# Side-chain changes in a minibinder for an AP2/B3-like protein

The starting design is a helical, 90-residue minibinder modeled against an AP2/B3-like transcription factor family protein from Ericales.

Target: MKTNFTGAAGTNMTVEERIASFRYYSRKDKEEERRFGVSTVLKLYDPWRIRKVLFTSDVDGSSRLLLGKEGVEKHVLPLLGNNLAHECATTAGGNVIIFDLDTRSEHRLVMKRWSTGSFVLTSNWVKEFVSRRGLEKHDEIGMYWDPFNSRFCFSLLTKFRRN

Starting design: MSEEALEEIKELSEEQLEVFARLLVKRVMQLYKKGVRPGEILSFMLLEGIGNFLEASPALVFDIIDAIEEGKSPEEITAIVLEKMRKVKQ

Folding the sequences together gives this model.
């Protein structure tokens, strides 16, 4: 079973050993956090609120990524500002930026809602992602909304291979 | 990032934001110096401490790492994070 950390191939450390190697801050830092009522302790957190194993129609000439209604409504819309959330829920759609974390590049697409209730990312999905990244059926991608930079973040989580 | 974490940031005082930003940058720099790569940080299970009030956004962690790789000082990185947090409060 493969863990999800990408730099682990070719090391002798187990996942448990790598986790144990992380250290929290000094006693002084902990006291400061307590005094001011803040915490910087990192938690286990799966940031990929949207995960999708790509279907044929996500990588063919349809030029759209289909996203499930529930995932978008639960994990995306509440984090958008009211105006953008409204626009993205229309058939005309809202303009969004997707930042590809793997290549460190920004891409402009449109998120809109189909009459069936599903959401899609469109307006150059094939050019900006499928062709550029070589995405194929069965690849798994991840996305989440970044409220600090007002953009989606994207990563290719698993490249499908037949080995 | 959860809605709860976002709402907690909006309620922090300026002093709390400054302390949080500085300590978050310190933590990410420590992990980076130990050889933890950006993809690993976003994917790793991390140990929980006691009494968490905020969770670092994956995006803030990535912004910090990006600034480290650009050669920015801890003080410069803290200022970037603080400015982004202030924008979210508004």
């Amino acid at each position: 079973m493969k863990t999800n950390f990408t730099g682990a191939a070719g090391t002798n450390m187990t996942v448990e050993e790598r986790i144990a190697s992380f250290r929290y801050y000094s006693r002084k830092d902990k006291e400061e956090e307590r005094r001011f009522g803040v915490s910087t302790v990192l938690k286990l957190y799966d940031p990929w609120r949207i995960r999708k194993v790509l279907f044929t129609s996500d990588v063919d000439g349809s030029s759209r990524l289909l996203l499930g209604k529930e995932g978008v409504e639960k994990h995306v819309l509440p984090l958008l500002g009211n105006n953008l959330a409204h626009e993205c829920a229309t058939t005309a759609g809202g303009n969004v930026i997707i930042f590809d974390l793997d290549t460190r590049s920004e891409h402009r697409l449109v998120m809109k809602r189909w009459s069936t209730g599903s959401f899609v990312l469109t307006s150059n999905w094939v050019k900006e992602f499928v062709s550029r990244r070589g995405l194929e059926k069965h690849d798994e991608i991840g996305m989440y909304w970044d409220p600090f930079n007002s953009r989606f973040c994207f990563s290719l989580l698993t490249k499908f291979r037949r080995n | 990032m959860s809605e709860e974490a976002l709402e907690e940031i909006k309620e922090l005082s300026e002093e709390q934001l400054e302390v949080f930003a500085r300590l978050l940058v310190k933590r990410v720099m420590q992990l980076y110096k130990k050889g933890v790569r950006p993809g690993e940080i976003l994917s790793f299970m991390l140990l929980e401490g006691i009494g968490n009030f905020l969770e670092a956004s994956p995006a803030l962690v990535f912004d910090i790492i990006d600034a480290i790789e650009e050669g920015k000082s801890p003080e410069e990185i803290t200022a970037i994070v603080l400015e982004k947090m202030r924008k979210v409060k508004q």

Binder helix 2 lies along target F22, F36 and V38 and forms salt bridges with target D29 and E32. Helices 1, 4 and 5 gather around target F148, and helix 4 extends to target F99, L101 and R104. All structures are computed, so every effect on binding is a prediction rather than a measurement. Each step applies swaps to the incumbent, the best design so far.

## 1. E3P/I9V

Predicted affinity after E3P/I9V is essentially unchanged. In helix 1, proline rests against target P78, which the glutamate only grazed, while the shorter valine loses target F148. Gain and loss may offset each other, and the starting design remains the incumbent.

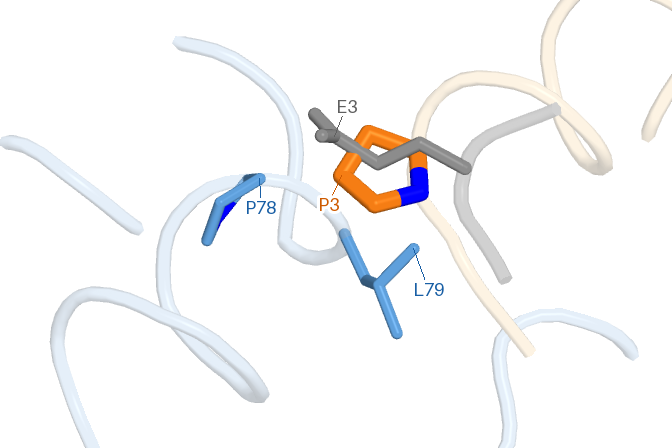
E3P near target P78 and L79, with the old side chain gray, the new one orange and target residues blue. Dashes in these pictures mark polar contacts in a single prediction; the description keeps to bonds found in a majority of the models.

## 2. L31W/L60Y

Following L31W/L60Y, the complex shows severely impaired predicted binding. Binder L31 had packed against target F22 and L42, and L60 against target F148. The variant cannot be placed reliably, so crowding by the larger rings is only a possible explanation. Both leucines stay.

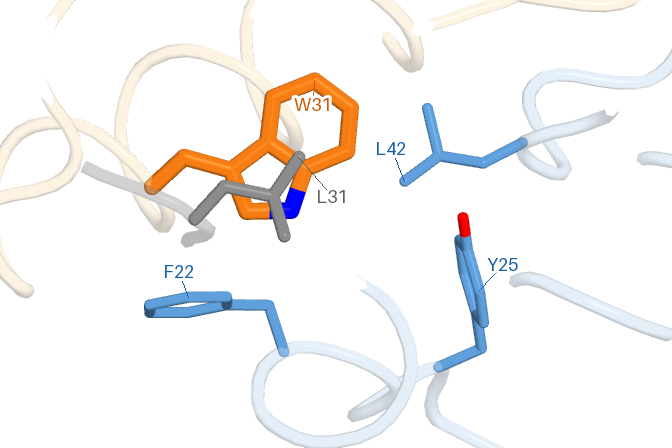
L31W with target F22, Y25 and L42.

## 3. L46I/A59G/F62Y

For the L46I/A59G/F62Y variant, predicted affinity improves. In helix 4, tyrosine preserves the packing against target F99 and L101 and adds a hydrogen bond to target R104, plausibly through its hydroxyl. Glycine gives up packing on target D146, and loop residue 46 still makes only light contact. The three swaps enter the incumbent with their contributions unresolved.

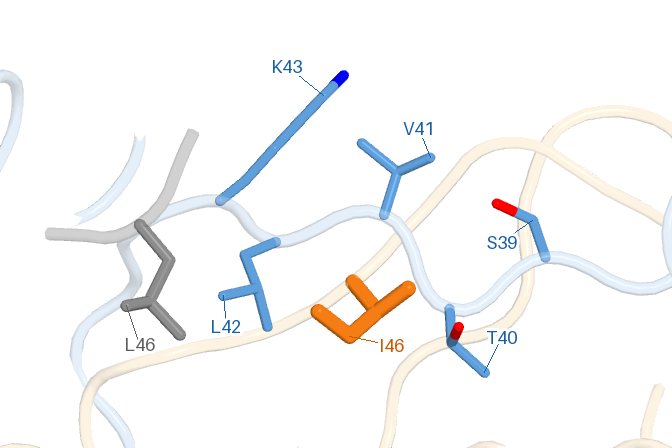
L46I beside target S39 through K43, with the old binder overlaid on the new pose.

## 4. E40Q/D66E/E69R

With E40Q/D66E/E69R, the target is expected to find the binder a looser partner. E66 maintains the salt bridge to target R104, but R69 replaces an attraction with a nearby positive charge, a likely source of repulsion. Binder Y62 also loses its hydrogen bond, and Q40 loses packing on target F5. The swaps are dropped.

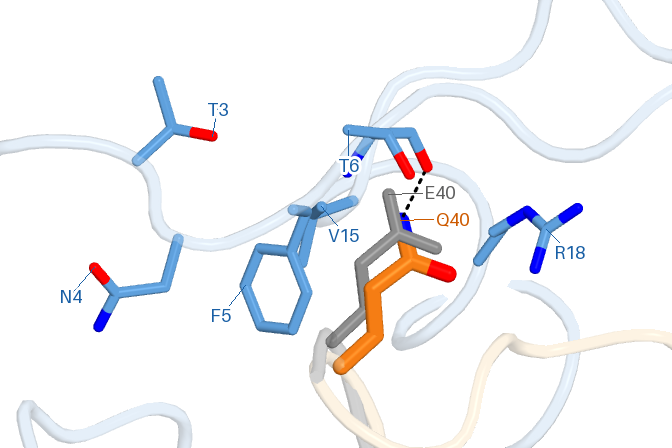
E40Q with target F5, V15, R18 and nearby residues.

## 5. Y32R/L47P

Applied to the incumbent, Y32R/L47P strongly disfavors modeled binding and is discarded. Position 32 has no persistent target contact before or after, and loop position 47 merely shifts from brushing target S39 to brushing V41. Elsewhere, contacts with target Y45 form, while binder L6, I9 and E69 disengage. The swapped residues' own contacts do not explain the decline.

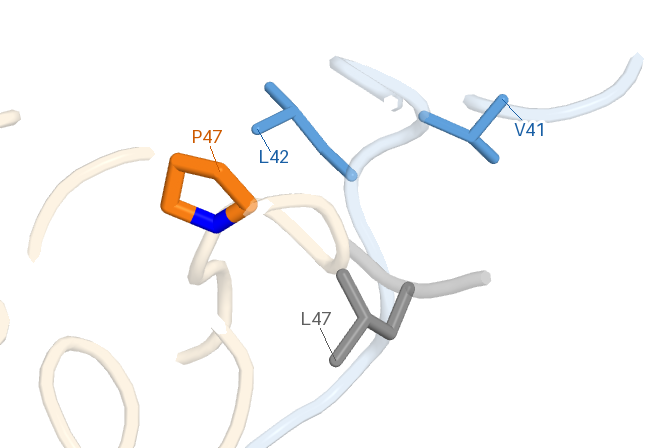
L47P near target V41 and L42, with the old binder overlaid on the new pose.

## 6. I9F/A56L

With I9F/A56L, the predicted interaction is reinforced. Phenylalanine retains the contact with target F148. In helix 4, alanine only skimmed target Y45, whereas leucine reaches target L79 and F148. Binder F53 also joins this cluster, and binder S2 engages target K74 and P78. Fuller burial of nonpolar surface may explain the gain, and both swaps carry forward.

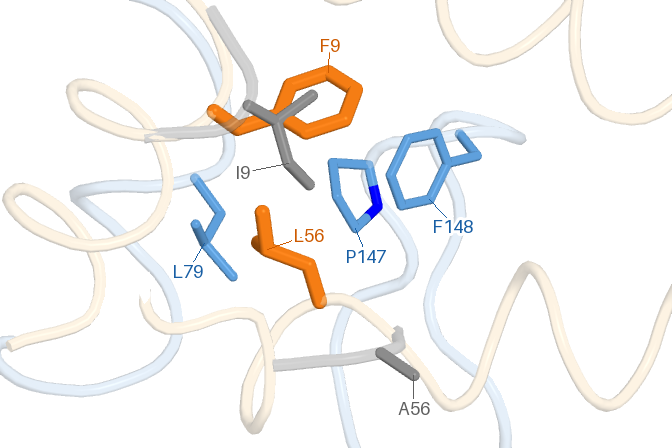
A56L and I9F with target L79, P147 and F148, with the old binder overlaid on the new pose.

## 7. L23A/M85E

Predicted affinity after L23A/M85E is sharply reduced. In helix 2, alanine keeps target E33 and picks up T40 but loses D29. In helix 5, glutamate removes a faint contact with target F148 and introduces charge near a hydrophobic cluster. The binder shifts and its S2 contacts disappear. Either swap could be responsible, and neither is kept.

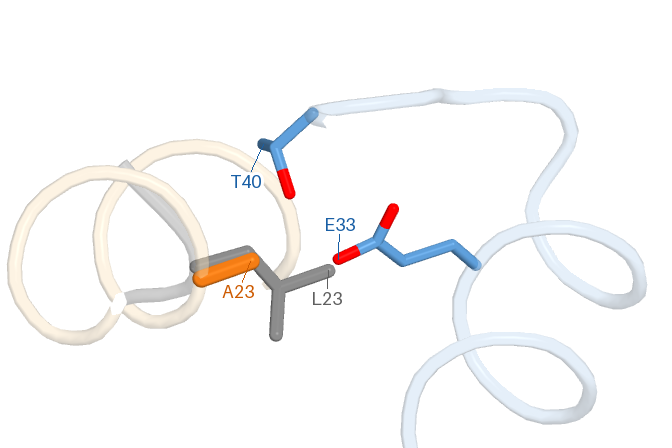
L23A with target E33 and T40, with the old binder overlaid on the new pose.

## 8. F20Y/E40I

Following F20Y/E40I, the complex shows about the same predicted binding. Binder residue 20 loses its packing on target V38 and T40, and residue 40 its salt bridge to target R18. New contacts from binder M45 to target K43 and Y45 may compensate. The incumbent stands.

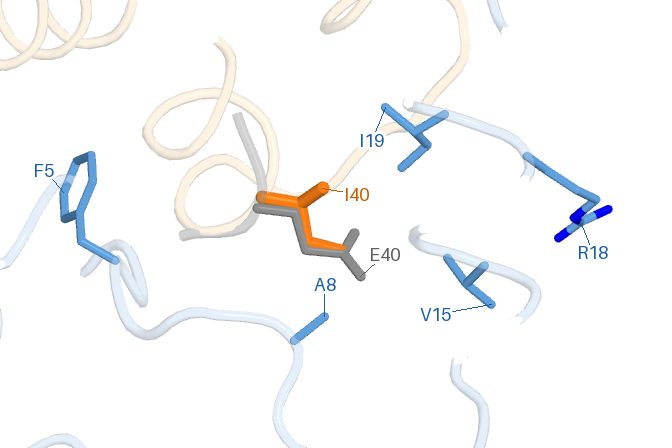
E40I with target V15, R18 and nearby residues.

## 9. F9M/D66P

For the F9M/D66P variant, predicted affinity declines. Methionine still packs against target F148, but proline forfeits the salt bridge to target R104. Lacking a backbone NH, it may also distort helix 4. Binder S2 again loses its contacts, and the pair is rejected.

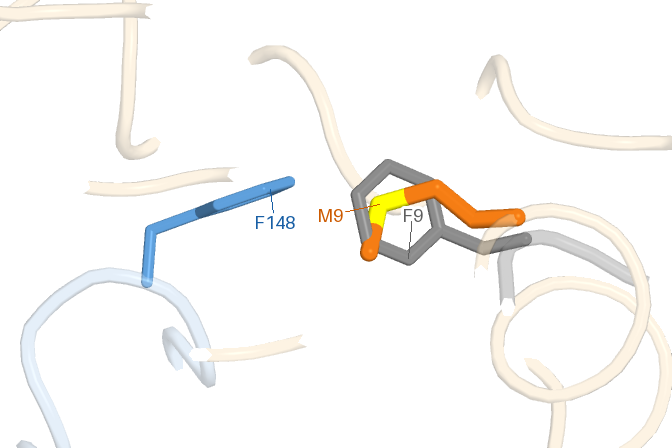
F9M against target F148.

## 10. F9I/I46L/L56A

F9I/I46L/L56A, which restores three starting residues, is expected to make the binder a looser partner. I9 and A56 both contact target F148, but alanine no longer reaches target L79, and L46 loses packing on target K43. Reduced nonpolar contact fits the result, and the incumbent keeps F9, I46 and L56.

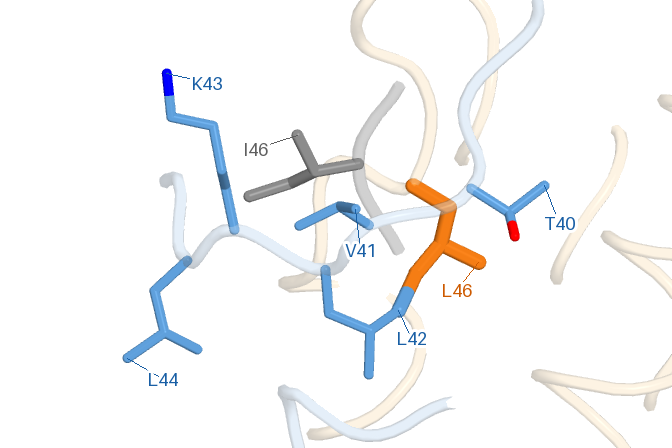
I46L beside target T40 through L44.

## 11. F53W/L56I

Applied to the incumbent, F53W/L56I heavily disfavors predicted binding. Both helix 4 residues leave target F148: tryptophan settles on target V38, while isoleucine also loses target L79 and finds no stable partner. Because isoleucine matches leucine in size, shape may matter here, although the bulkier tryptophan could equally be the cause. Neither swap is retained.

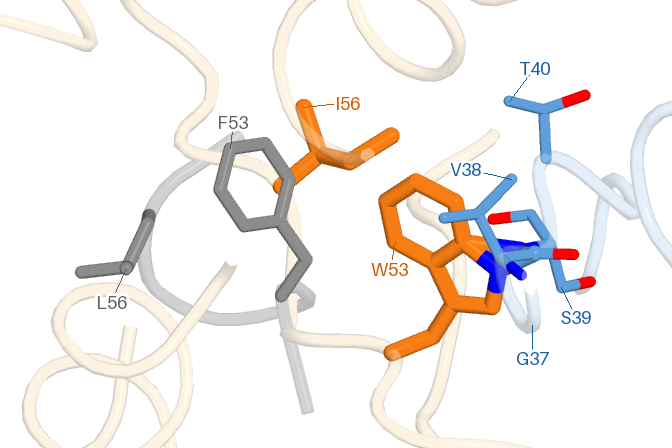
L56I and F53W, with target G37 through T40 drawn and the old binder overlaid on the new pose.

## 12. D66E/V88L

With D66E/V88L, the modeled interaction is strengthened, and the variant becomes the incumbent. Leucine in helix 5 covers target P147 as well as F148, and binder K84 now packs on that ring too. E66 loses the salt bridge to target R104, so the added packing is the likelier source of the gain.

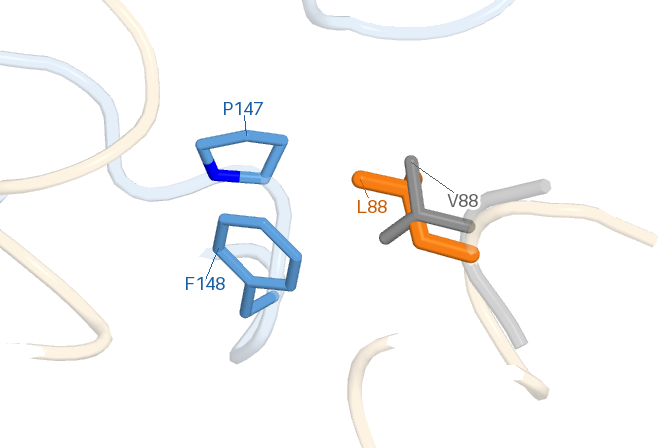
V88L against target P147 and F148.

## 13. Q30K/F44K

Predicted affinity after Q30K/F44K is greatly reduced. In helix 3, F44 had packed against target V15 and I19 and formed a backbone hydrogen bond with target K43. Lysine, a poor chemical match for that nonpolar patch, holds none of these contacts. Binder residue 30 moves from target F22 to Y24, and the whole binder shifts. The incumbent is unchanged.

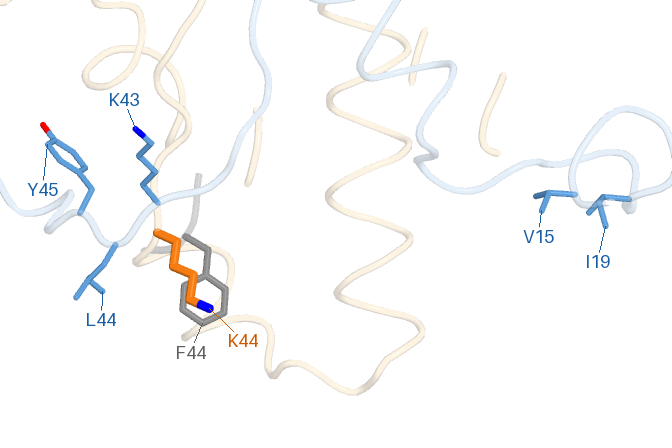
F44K with target V15, I19 and K43 through Y45.

## 14. Q30K/M45V

Following Q30K/M45V, predicted binding is about level, and the incumbent stays. K30 trades packing on target F22 for a hydrogen bond to the backbone of target Y24. In the loop, valine only brushes target L42, where methionine packed. Tolerance of Q30K here points to F44K as the main liability in step 13.

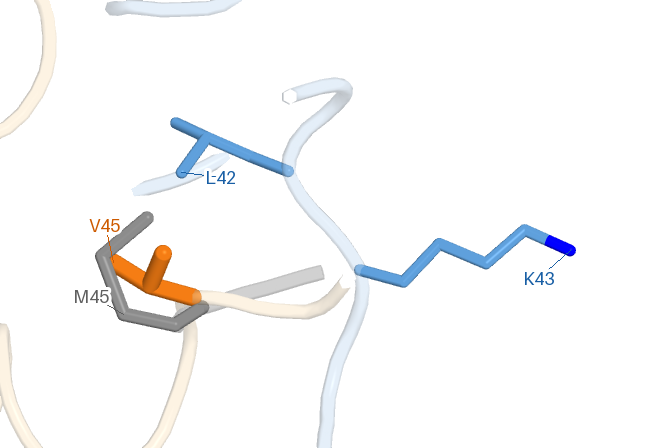
M45V beside target L42 and K43.

## 15. F20K/E55S

For the F20K/E55S variant, predicted affinity falls steeply. Binder residue 20 moves from target T40 to V38, bringing charge to a nonpolar side chain. Serine packs on target Y45 but loses the glutamate's hydrogen bonds to target Y45 and H75, and neighboring binder L54 also releases Y45. Both swaps may contribute, and both are dropped.

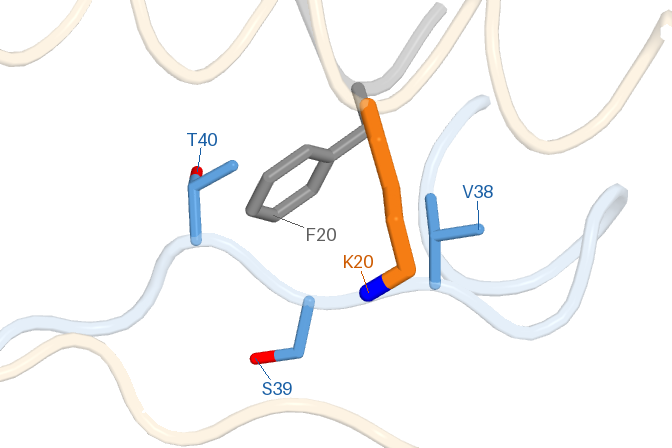
F20K near target V38, S39 and T40.

## 16. F20L/L47P

With F20L/L47P, the target is expected to find the binder a tighter partner, and both swaps are kept. Leucine exchanges target T40 for V38, a good hydrophobic match. Proline packs against target T40 and L42, where L47 only grazed S39, and may stiffen the loop. The contrast with step 5 suggests that Y32R caused that decline, or that proline needs this later context.

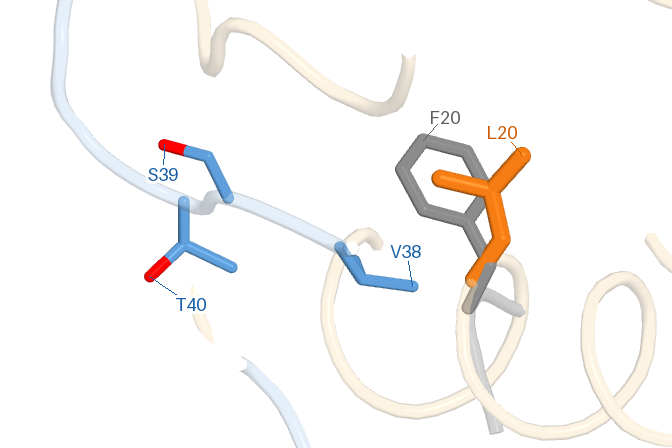
F20L near target V38, S39 and T40.

## The resulting design

The step 16 design is the best overall. It carries I9F/F20L/L46I/L47P/A56L/A59G/F62Y/D66E/V88L, has a confidently modeled interface, and is predicted to bind far better than the start.

Final design: MSEEALEEFKELSEEQLEVLARLLVKRVMQLYKKGVRPGEILSFMIPEGIGNFLELSPGLVYDIIEAIEEGKSPEEITAIVLEKMRKLKQ

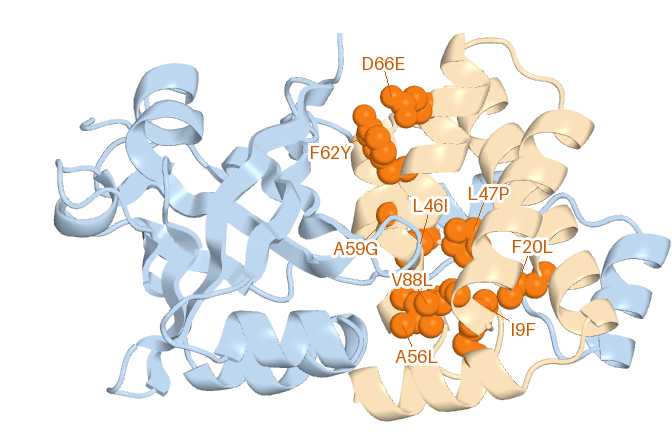
The final complex, with the target pale blue, the binder pale orange and side chains that differ from the start as orange spheres.

## What the predictions favor

The predictions favor close hydrophobic packing around target L79, P147 and F148, supplied by phenylalanines at binder positions 9 and 53 and leucines at 56, 60 and 88. Binder L20, L31 and F44 provide further nonpolar contact with target V38, F22 and L44, respectively. Between these regions, the binder loop runs along target S39 through Y45, combining backbone hydrogen bonds with packing from I46 and P47.

Binder Y62 suits target F99 and L101, and an acid at binder 69 complements target R104. Binder R22 and K26 pair with target E32 and D29 but are never varied. The salt bridges from binder 40 and 66 appear dispensable.

Since swaps are always combined, the cautions are inferences. The models argue against lysine at binder 20 or 44, positive charge facing target R104, proline at binder 66, and trimming L23 or L56 to alanine. They also disfavor the variants that put larger rings at binder 31, 53 and 60 or isoleucine at 56.